# Designing a minibinder against a GSKIP domain-containing protein

The target is a GSKIP domain-containing protein from Pancrustacea.

Target sequence: MSCEEEKVLCKEQWRSEANAVIQDVSSGLLSAAVSEVLEITDGGIYINVSTLEGNKYCIELSPNGFAIVGNGFDVRDLKEKQYFETPYSLLDSLSPMYRENFYKQLSSKLEEVQKQRD

Starting binder: SEREKARRMTEILKDFARKMVKSKKKREFYISAFDEVLDLFENGEIDEREFQFLRKMIGEKAKEDL

Here is the predicted structure of the unmutated complex.
């Protein structure tokens, strides 16, 4: 198992992981997309998000979890990182509208199930 | 069935806890609590009204702990 083979698999895995995250959180954001500027490495991948408030962030997904690395797309201008275990907890810390939208969707899903015919 | 609906609601609530409750200890507590209420309902120890009341109360407590 060579280091180079693991690097290739890690890059593909990071892109796949990032795409799954994006698909999962996009309904609570204006936009989310993998950075086309910041290079994918075996150590992680970068995701640009625009919150419902209109704020832009660059997020690092790595083995350490999720961290805000920039106050804008495609930038790593923050020197200190706070890591979150999940993308949801990170977005909750940045975006009150993300939290509120999540609760609305939760309530809607529960109501939909309760109204279903058997 | 009402049991099938309860199972689906319970999975939705557990997914909420996994995603939004930051403390690992509290997250595990809420997931366990939702499962326990479902078990009581499926075993016939509580009825559908009691199930809805308890899962709502647990859900509101989880929101306070975010």
């Amino acid at each position: 198992m060579s280091c180079e083979e693991e690097k290739v698999l890690c890059k593909e895995q990071w892109r796949s992981e990032a795409n799954a995250v994006i698909q999962d959180v996009s309904s609570g954001l204006l936009s989310a997309a993998v950075s086309e500027v910041l290079e994918i490495t075996d150590g992680g991948i970068y995701i640009n998000v625009s919150t419902l408030e209109g704020n832009k962030y660059c997020i690092e997904l790595s083995p350490n979890g999720f961290a805000i690395v920039g106050n804008g797309f495609d930038v790593r201008d923050l020197k200190e990182k706070q890591y979150f275990e999940t993308p949801y907890s990170l977005l909750d810390s940045l975006s009150p509208m993300y939290r509120e939208n999540f609760y609305k969707q939760l309530s809607s899903k529960l109501e939909e199930v309760q109204k279903q015919r058997d | 069935s009402e049991r099938e609906k309860a199972r689906r609601m319970t999975e939705i609530l557990k997914d909420f806890a996994r995603k939004m409750v930051k403390s690992k200890k509290k997250r595990e507590f809420y997931i366990s609590a939702f499962d326990e209420v479902l078990d009581l309902f499926e075993n016939g120890e509580i009825d559908e009204r009691e199930f809805q009341f308890l899962r709502k109360m647990i859900g509101e407590k989880a929101k306070e702990d975010l």

All structures and binding outcomes here are computed predictions, not measurements.

## Trial 1: I12->M + F16->N

For binding to the target, I12->M + F16->N is predicted to be very harmful. In the starting binder, both residues sit on helix 1, where I12 rests against the target's K109 and L110, and F16 against its F102, Y103 and L106. The variant has no reliable bound structure. A small, polar asparagine seems a poor match for that hydrophobic patch, but the pair cannot tell us which swap is responsible. We keep the starting design.

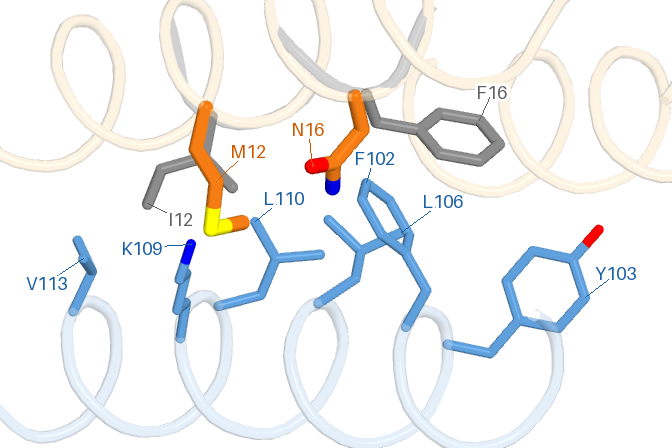
I12->M + F16->N laid onto the earlier pose near target F102, Y103, L106, K109 and L110, with old side chains gray, new ones orange and target residues blue. Throughout, dashed lines are the polar contacts of just the one model drawn; the text follows the consensus of the predictions, so the two can differ.

## Trial 2: K5->R

My guess from the model is that K5->R greatly weakens binding. The binder's K5, early in helix 1, lies against the target's V113 and Q116 and hydrogen-bonds to the backbone of Q114 and Q116. With arginine, the complex cannot be placed with confidence. The charge is unchanged, so the broader arginine tip may suit this backbone site less well. K5 stays.

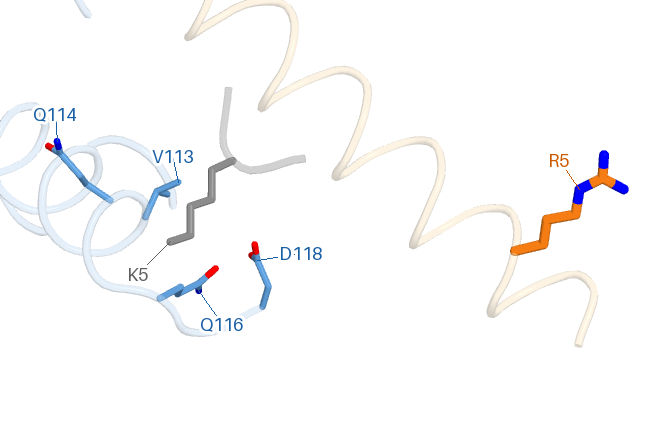
K5->R laid onto the earlier pose beside target V113, Q114, Q116 and D118.

## Trial 3: R18->H + K22->F

The R18->H + K22->F variant probably binds far less strongly, according to the prediction. The binder's R18, on helix 1, only grazes the target's T86. K22, in the following loop, meets the target's S89 and forms a salt bridge with D92, though it also lies near the like-charged R99. Phenylalanine cannot make that bridge, which may help explain why no dependable complex emerges. Neither swap is kept.

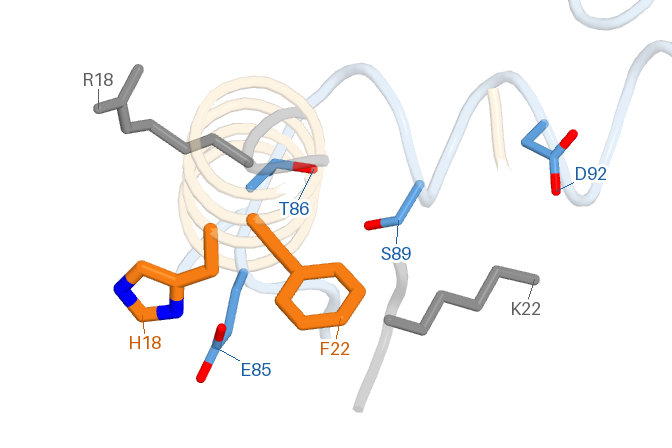
R18->H + K22->F laid onto the earlier pose near target E85, T86, S89 and D92.

## Trial 4: E2->R + L13->Q

With E2->R + L13->Q, predicted affinity worsens sharply. On the binder's helix 1, E2 makes a backbone hydrogen bond to the target's D118 despite their like charges, and L13 leans on the target's L110. Arginine should remove the repulsion, while glutamine puts a polar group into a hydrophobic contact. The second change is the likelier culprit, but the variant's placement is too uncertain to check. Both are dropped.

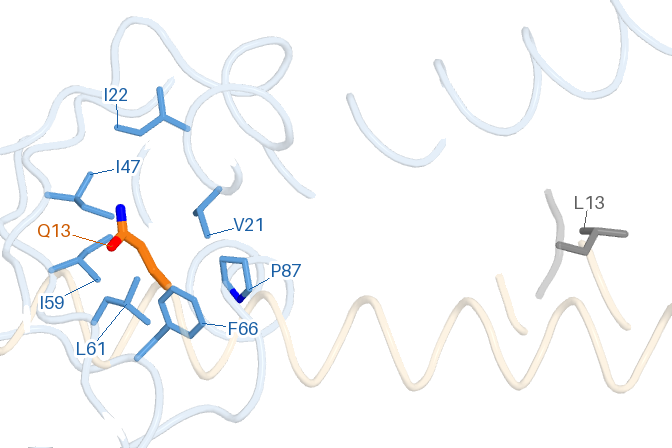
L13->Q laid onto the earlier pose, with target residues including I47, I59, L61, F66 and P87.

## Trial 5: R8->Q + L66->V

When evaluated, R8->Q + L66->V helps predicted binding. On the binder's helix 1, Q8 does what R8 did, touching the target's V113 and hydrogen-bonding to Q116, so these contacts need no positive charge. At the binder's C-terminus, L66 sits against the target's Y103, whereas the shorter V66 only brushes D92, R99 and Y103. These contacts do not explain the gain, and neither swap can claim it alone. This becomes the best design so far.

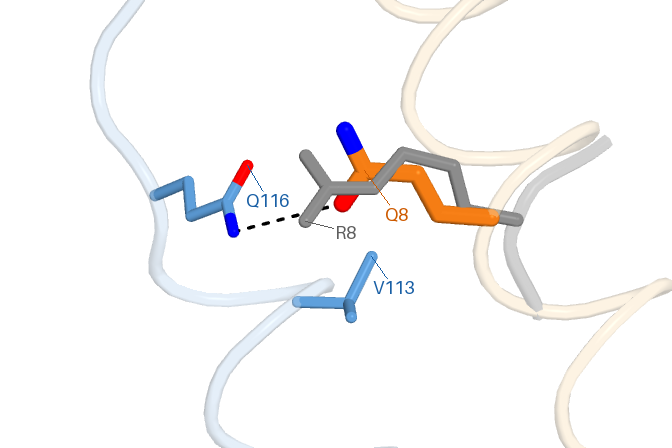
R8->Q beside target V113 and Q116.

## Trial 6: K5->Y + K22->R

Built into the best design so far, K5->Y + K22->R loosens modelled binding. The binder's Y5 contacts the target's V113, Q114 and R117 and hydrogen-bonds to Q114, but gives up lysine's bond to the Q116 backbone. R22 trades lysine's contact with the target's S89 for glancing ones with D92 and S93.

Elsewhere, the binder's E2 and E48 gain salt bridges to the target's R117, while its S1 and Q8 lose their hydrogen bonds to D118 and Q116. The new bridges apparently do not make up for the losses, and we discard the variant.

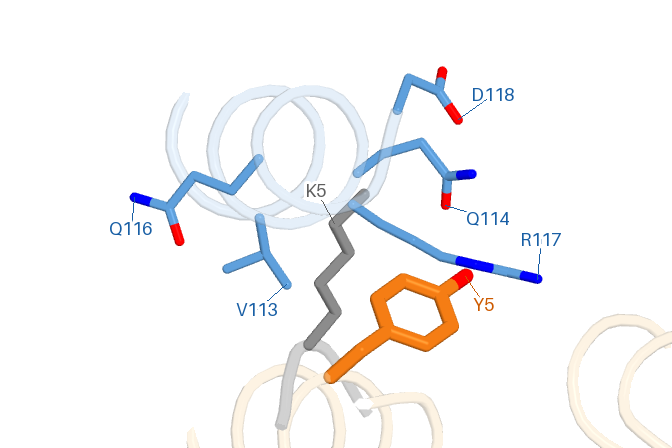
K5->Y among target V113, Q114, Q116, R117 and D118.

## Trial 7: S1->F + K5->R

For binding to the target, S1->F + K5->R is computed to be harmful. The binder's N-terminal S1 makes a backbone hydrogen bond to the target's D118, while F1 finds no lasting contact. R5 reaches the target's V113, Q114 and R117 and bonds to the Q114 backbone, but it leaves Q116 and brings its positive charge near R117. The binder's M20 also loses contact with the target's D92. Like tyrosine, arginine shifts away from Q116, suggesting that lysine fits this site better. Neither swap is kept.

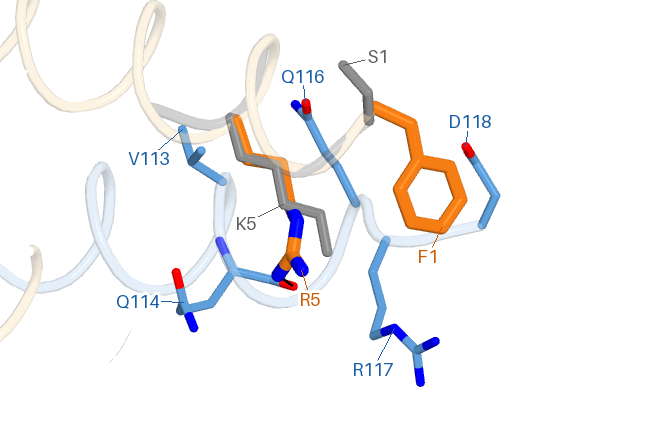
S1->F + K5->R near target V113, Q114, Q116, R117 and D118.

## Trial 8: Q8->E + K63->E

Going by the prediction, my guess is that Q8->E + K63->E weakens binding. The binder's E8 still touches the target's V113 but loses the hydrogen bond to Q116. On helix 3, E63 rests on the target's Y103 just as K63 did. The lost bond could matter, as could reversing the charge at position 63, in a region facing the target's acidic D92 as well as its R99. The trial cannot separate these, and the pair is set aside.

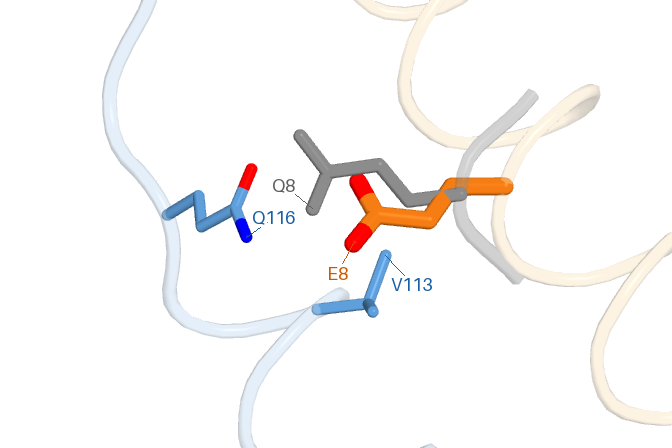
Q8->E beside target V113 and Q116.

## Trial 9: F16->N

The F16->N variant is expected to bind far less strongly. This isolates one swap from trial 1, and again no trustworthy complex appears. The binder's F16 ring lies against the target's F102, Y103 and L106, a surface that asparagine is probably too small and polar to cover. This swap could be enough to account for trial 1, leaving the effect of I12->M unknown. F16 stays.

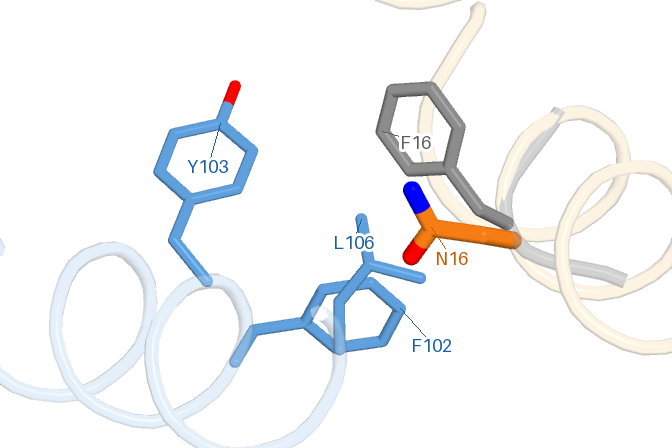
F16->N laid onto the earlier pose against target F102, Y103 and L106.

## Trial 10: F16->Y + R27->S

With F16->Y + R27->S, computed affinity falls steeply. Tyrosine keeps the binder's aromatic ring but adds a hydroxyl, which may be hard to accommodate among the target's F102, Y103 and L106. Serine removes the salt bridge from R27, on the binder's helix 2, to the target's E85. Either could contribute, and the model settles on no convincing arrangement. We keep neither.

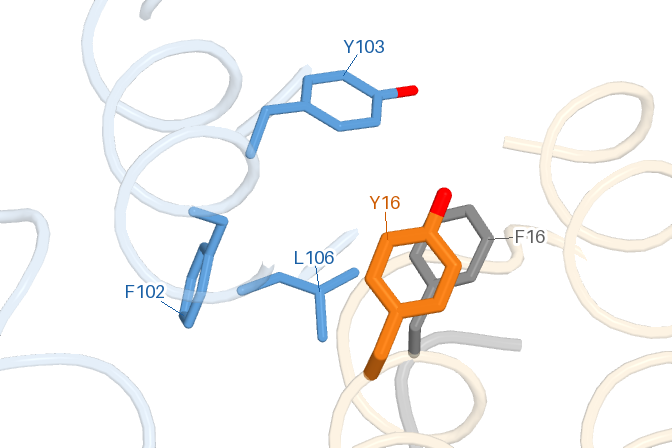
F16->Y beside target F102, Y103 and L106.

## Trial 11: V66->S

On evaluation, V66->S helps predicted binding greatly. The binder's terminal valine only skims the target's D92, R99 and Y103, whereas serine hydrogen-bonds to R99 and Y103. The binder's M20 also gains contact with Y103. A small polar residue plausibly suits this edge of the interface, where the target offers a charged group and a hydroxyl. Here the credit belongs to a single swap, and the variant becomes the best design so far.

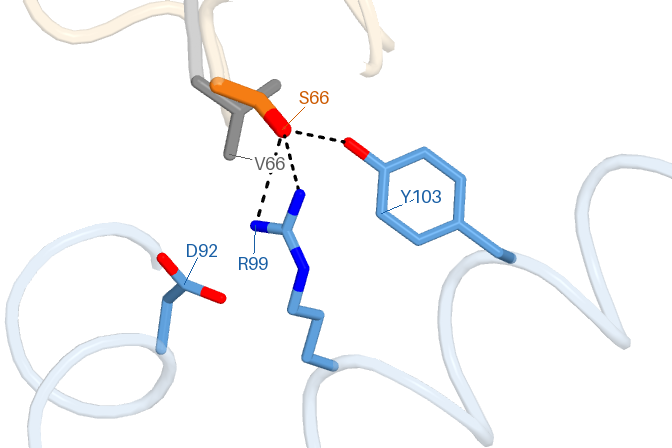
V66->S near target D92, R99 and Y103.

## Trial 12: Q8->E + V21->I

Added to the best design so far, Q8->E + V21->I tightens predicted binding. As in trial 8, the binder's E8 stays on the target's V113 and loses the bond to Q116. Position 21, in the loop after helix 1, has no persistent target contact as either valine or isoleucine, so the contacts leave the gain unexplained.

Q8->E has now appeared in both a losing and a winning pair. That suggests its bond to Q116 is dispensable and casts suspicion on K63->E, although the backgrounds differ. Both swaps carry forward into the best design so far.

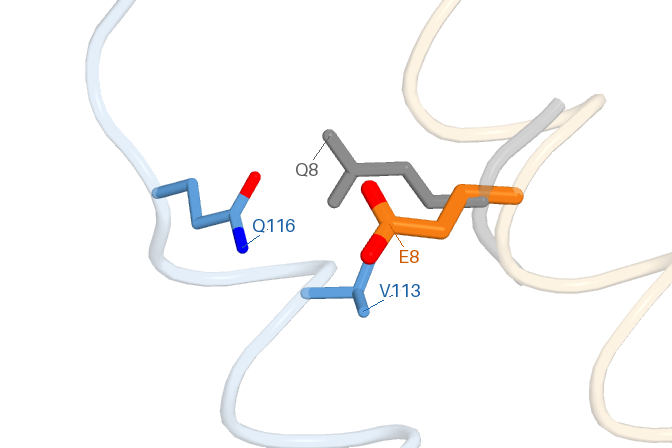
Q8->E next to target V113 and Q116.

## Trial 13: I12->V + M20->F

For binding to the target, I12->V + M20->F is modelled as very harmful. Valine shortens the binder side chain lying on the target's K109 and L110. At the end of helix 1, the flexible M20 fits among the target's Y88, D92, F102 and Y103, where a rigid ring may be crowded. With no reliable complex, we cannot assign the loss to either swap. Both are rejected.

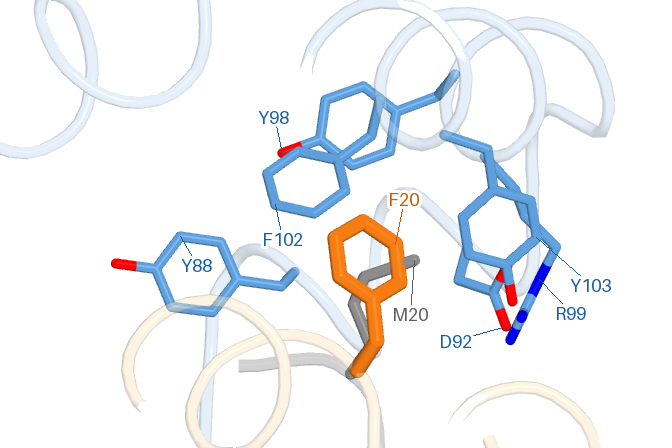
M20->F among target Y88, D92, R99, F102 and Y103.

## Trial 14: R27->V + Q52->E

My guess from the computed complex is that R27->V + Q52->E weakens binding. The binder's V27 has no stable target contact, so the salt bridge to E85 is gone. On helix 3, E52 hydrogen-bonds to the target's Q114, which Q52 simply lies against. Both trials that remove R27 fare worse, suggesting that its bridge is useful, though neither isolates it. The best design so far is unchanged.

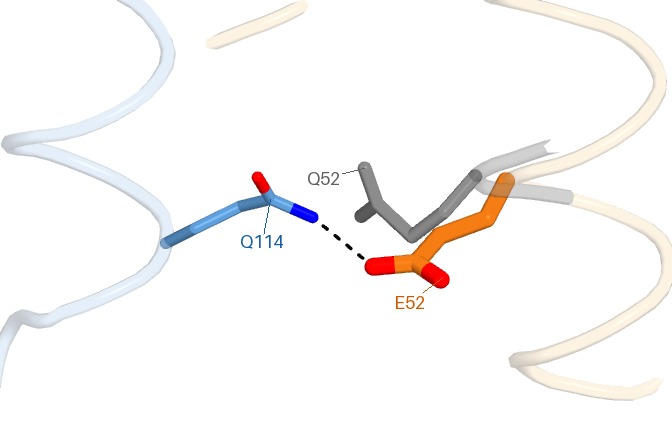
Q52->E beside target Q114.

## Trial 15: K19->W + M20->D

The K19->W + M20->D variant probably binds much less strongly, judging by the model. On the binder's helix 1, K19 lies along the target's Y88 and F102 and makes a backbone hydrogen bond to T86. Tryptophan adds considerable bulk there, while aspartate at 20 would put a negative charge among the target's aromatic rings and near its D92. Either could explain the lack of a credible bound structure. Neither is kept.

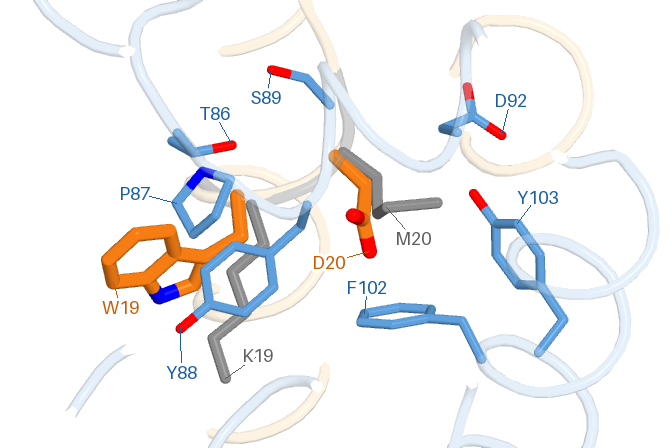
K19->W + M20->D laid onto the earlier pose near target T86, Y88, D92, F102 and Y103.

## Trial 16: K19->A

With K19->A, predicted affinity worsens greatly, and the binder's placement becomes uncertain. Alanine suits helices and could in principle keep the backbone bond to the target's T86. The loss therefore points to the lysine side chain, whose long hydrocarbon stem lies on the target's Y88 and F102. K19 stays.

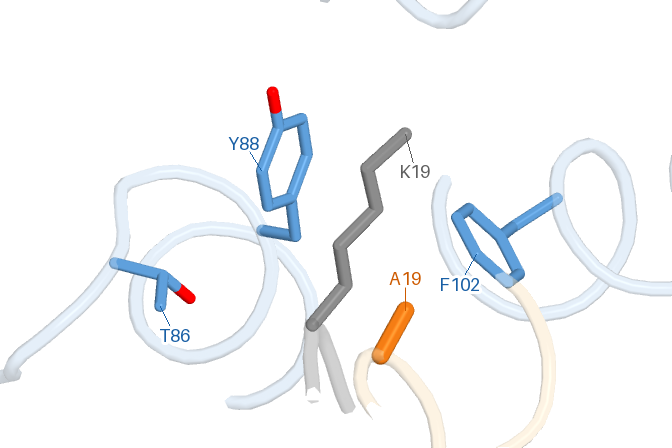
K19->A laid onto the earlier pose near target T86, Y88 and F102.

## Trial 17: K19->P + M20->F

When evaluated, K19->P + M20->F badly hurts predicted binding. Proline removes the binder's long side chain from the target's Y88 and F102, and lacks the backbone NH that helps maintain a helix. Phenylalanine again replaces the flexible M20 beside the target's Y103. No dependable complex results, and since K19->A alone is so damaging, this says little about F20 itself. Both swaps are dropped.

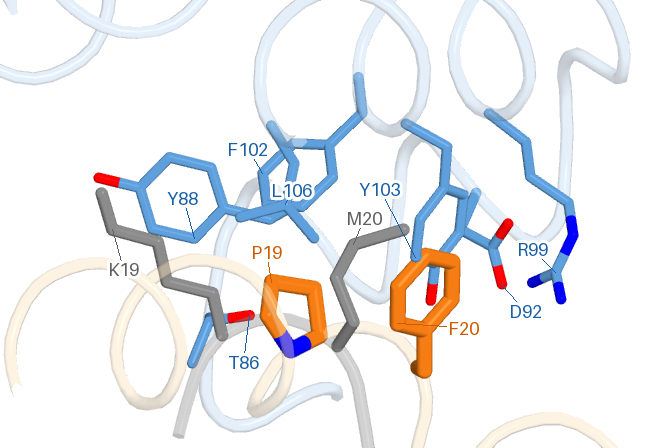
K19->P + M20->F laid onto the earlier pose near target T86, Y88, D92, F102 and Y103.

## The best design overall

The design from trial 12 is the best overall. It differs from the start by R8->E + V21->I + L66->S, has a confidently modelled interface, and is predicted to bind far better.

Final binder: SEREKAREMTEILKDFARKMIKSKKKREFYISAFDEVLDLFENGEIDEREFQFLRKMIGEKAKEDS

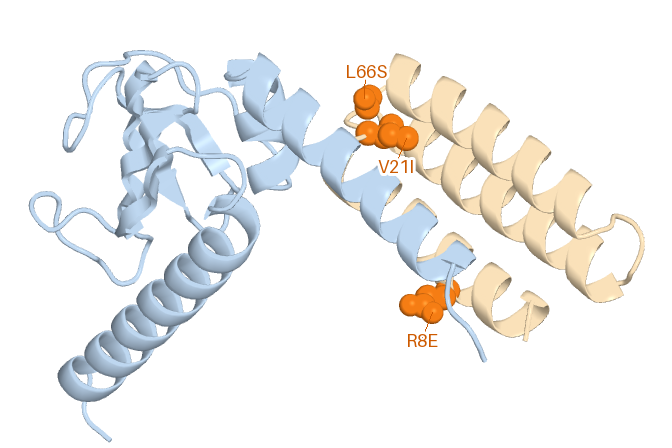
The whole final complex, with the target pale blue, the binder pale orange and side chains that differ from the start as orange spheres.

## What this target wants from a binder

The predictions favor a helix that lays hydrophobic side chains along the target's F102, Y103, L106, L110 and V113. The binder's M9, I12, L13, F16 and M20 supply these, with the clearest evidence for F16. Single swaps also support a long, slender side chain at 19, against the target's Y88 and F102, and lysine at 5, reaching the backbone of Q114 and Q116.

At the edges, the predictions favor polar partners, above all a small hydrogen-bonding residue at binder position 66 for the target's R99 and Y103. Paired swaps tentatively support keeping the binder's K22 opposite D92, R27 opposite E85, S1 by D118 and K63 on Y103. Position 8 is more tolerant, touching the target's V113 as arginine, glutamine or glutamate.

The models argue against polar groups in the hydrophobic stripe, shortening K19, and bulkier residues at 5. Even changes of size at 12 and 20 deserve caution, though they are tested only in pairs.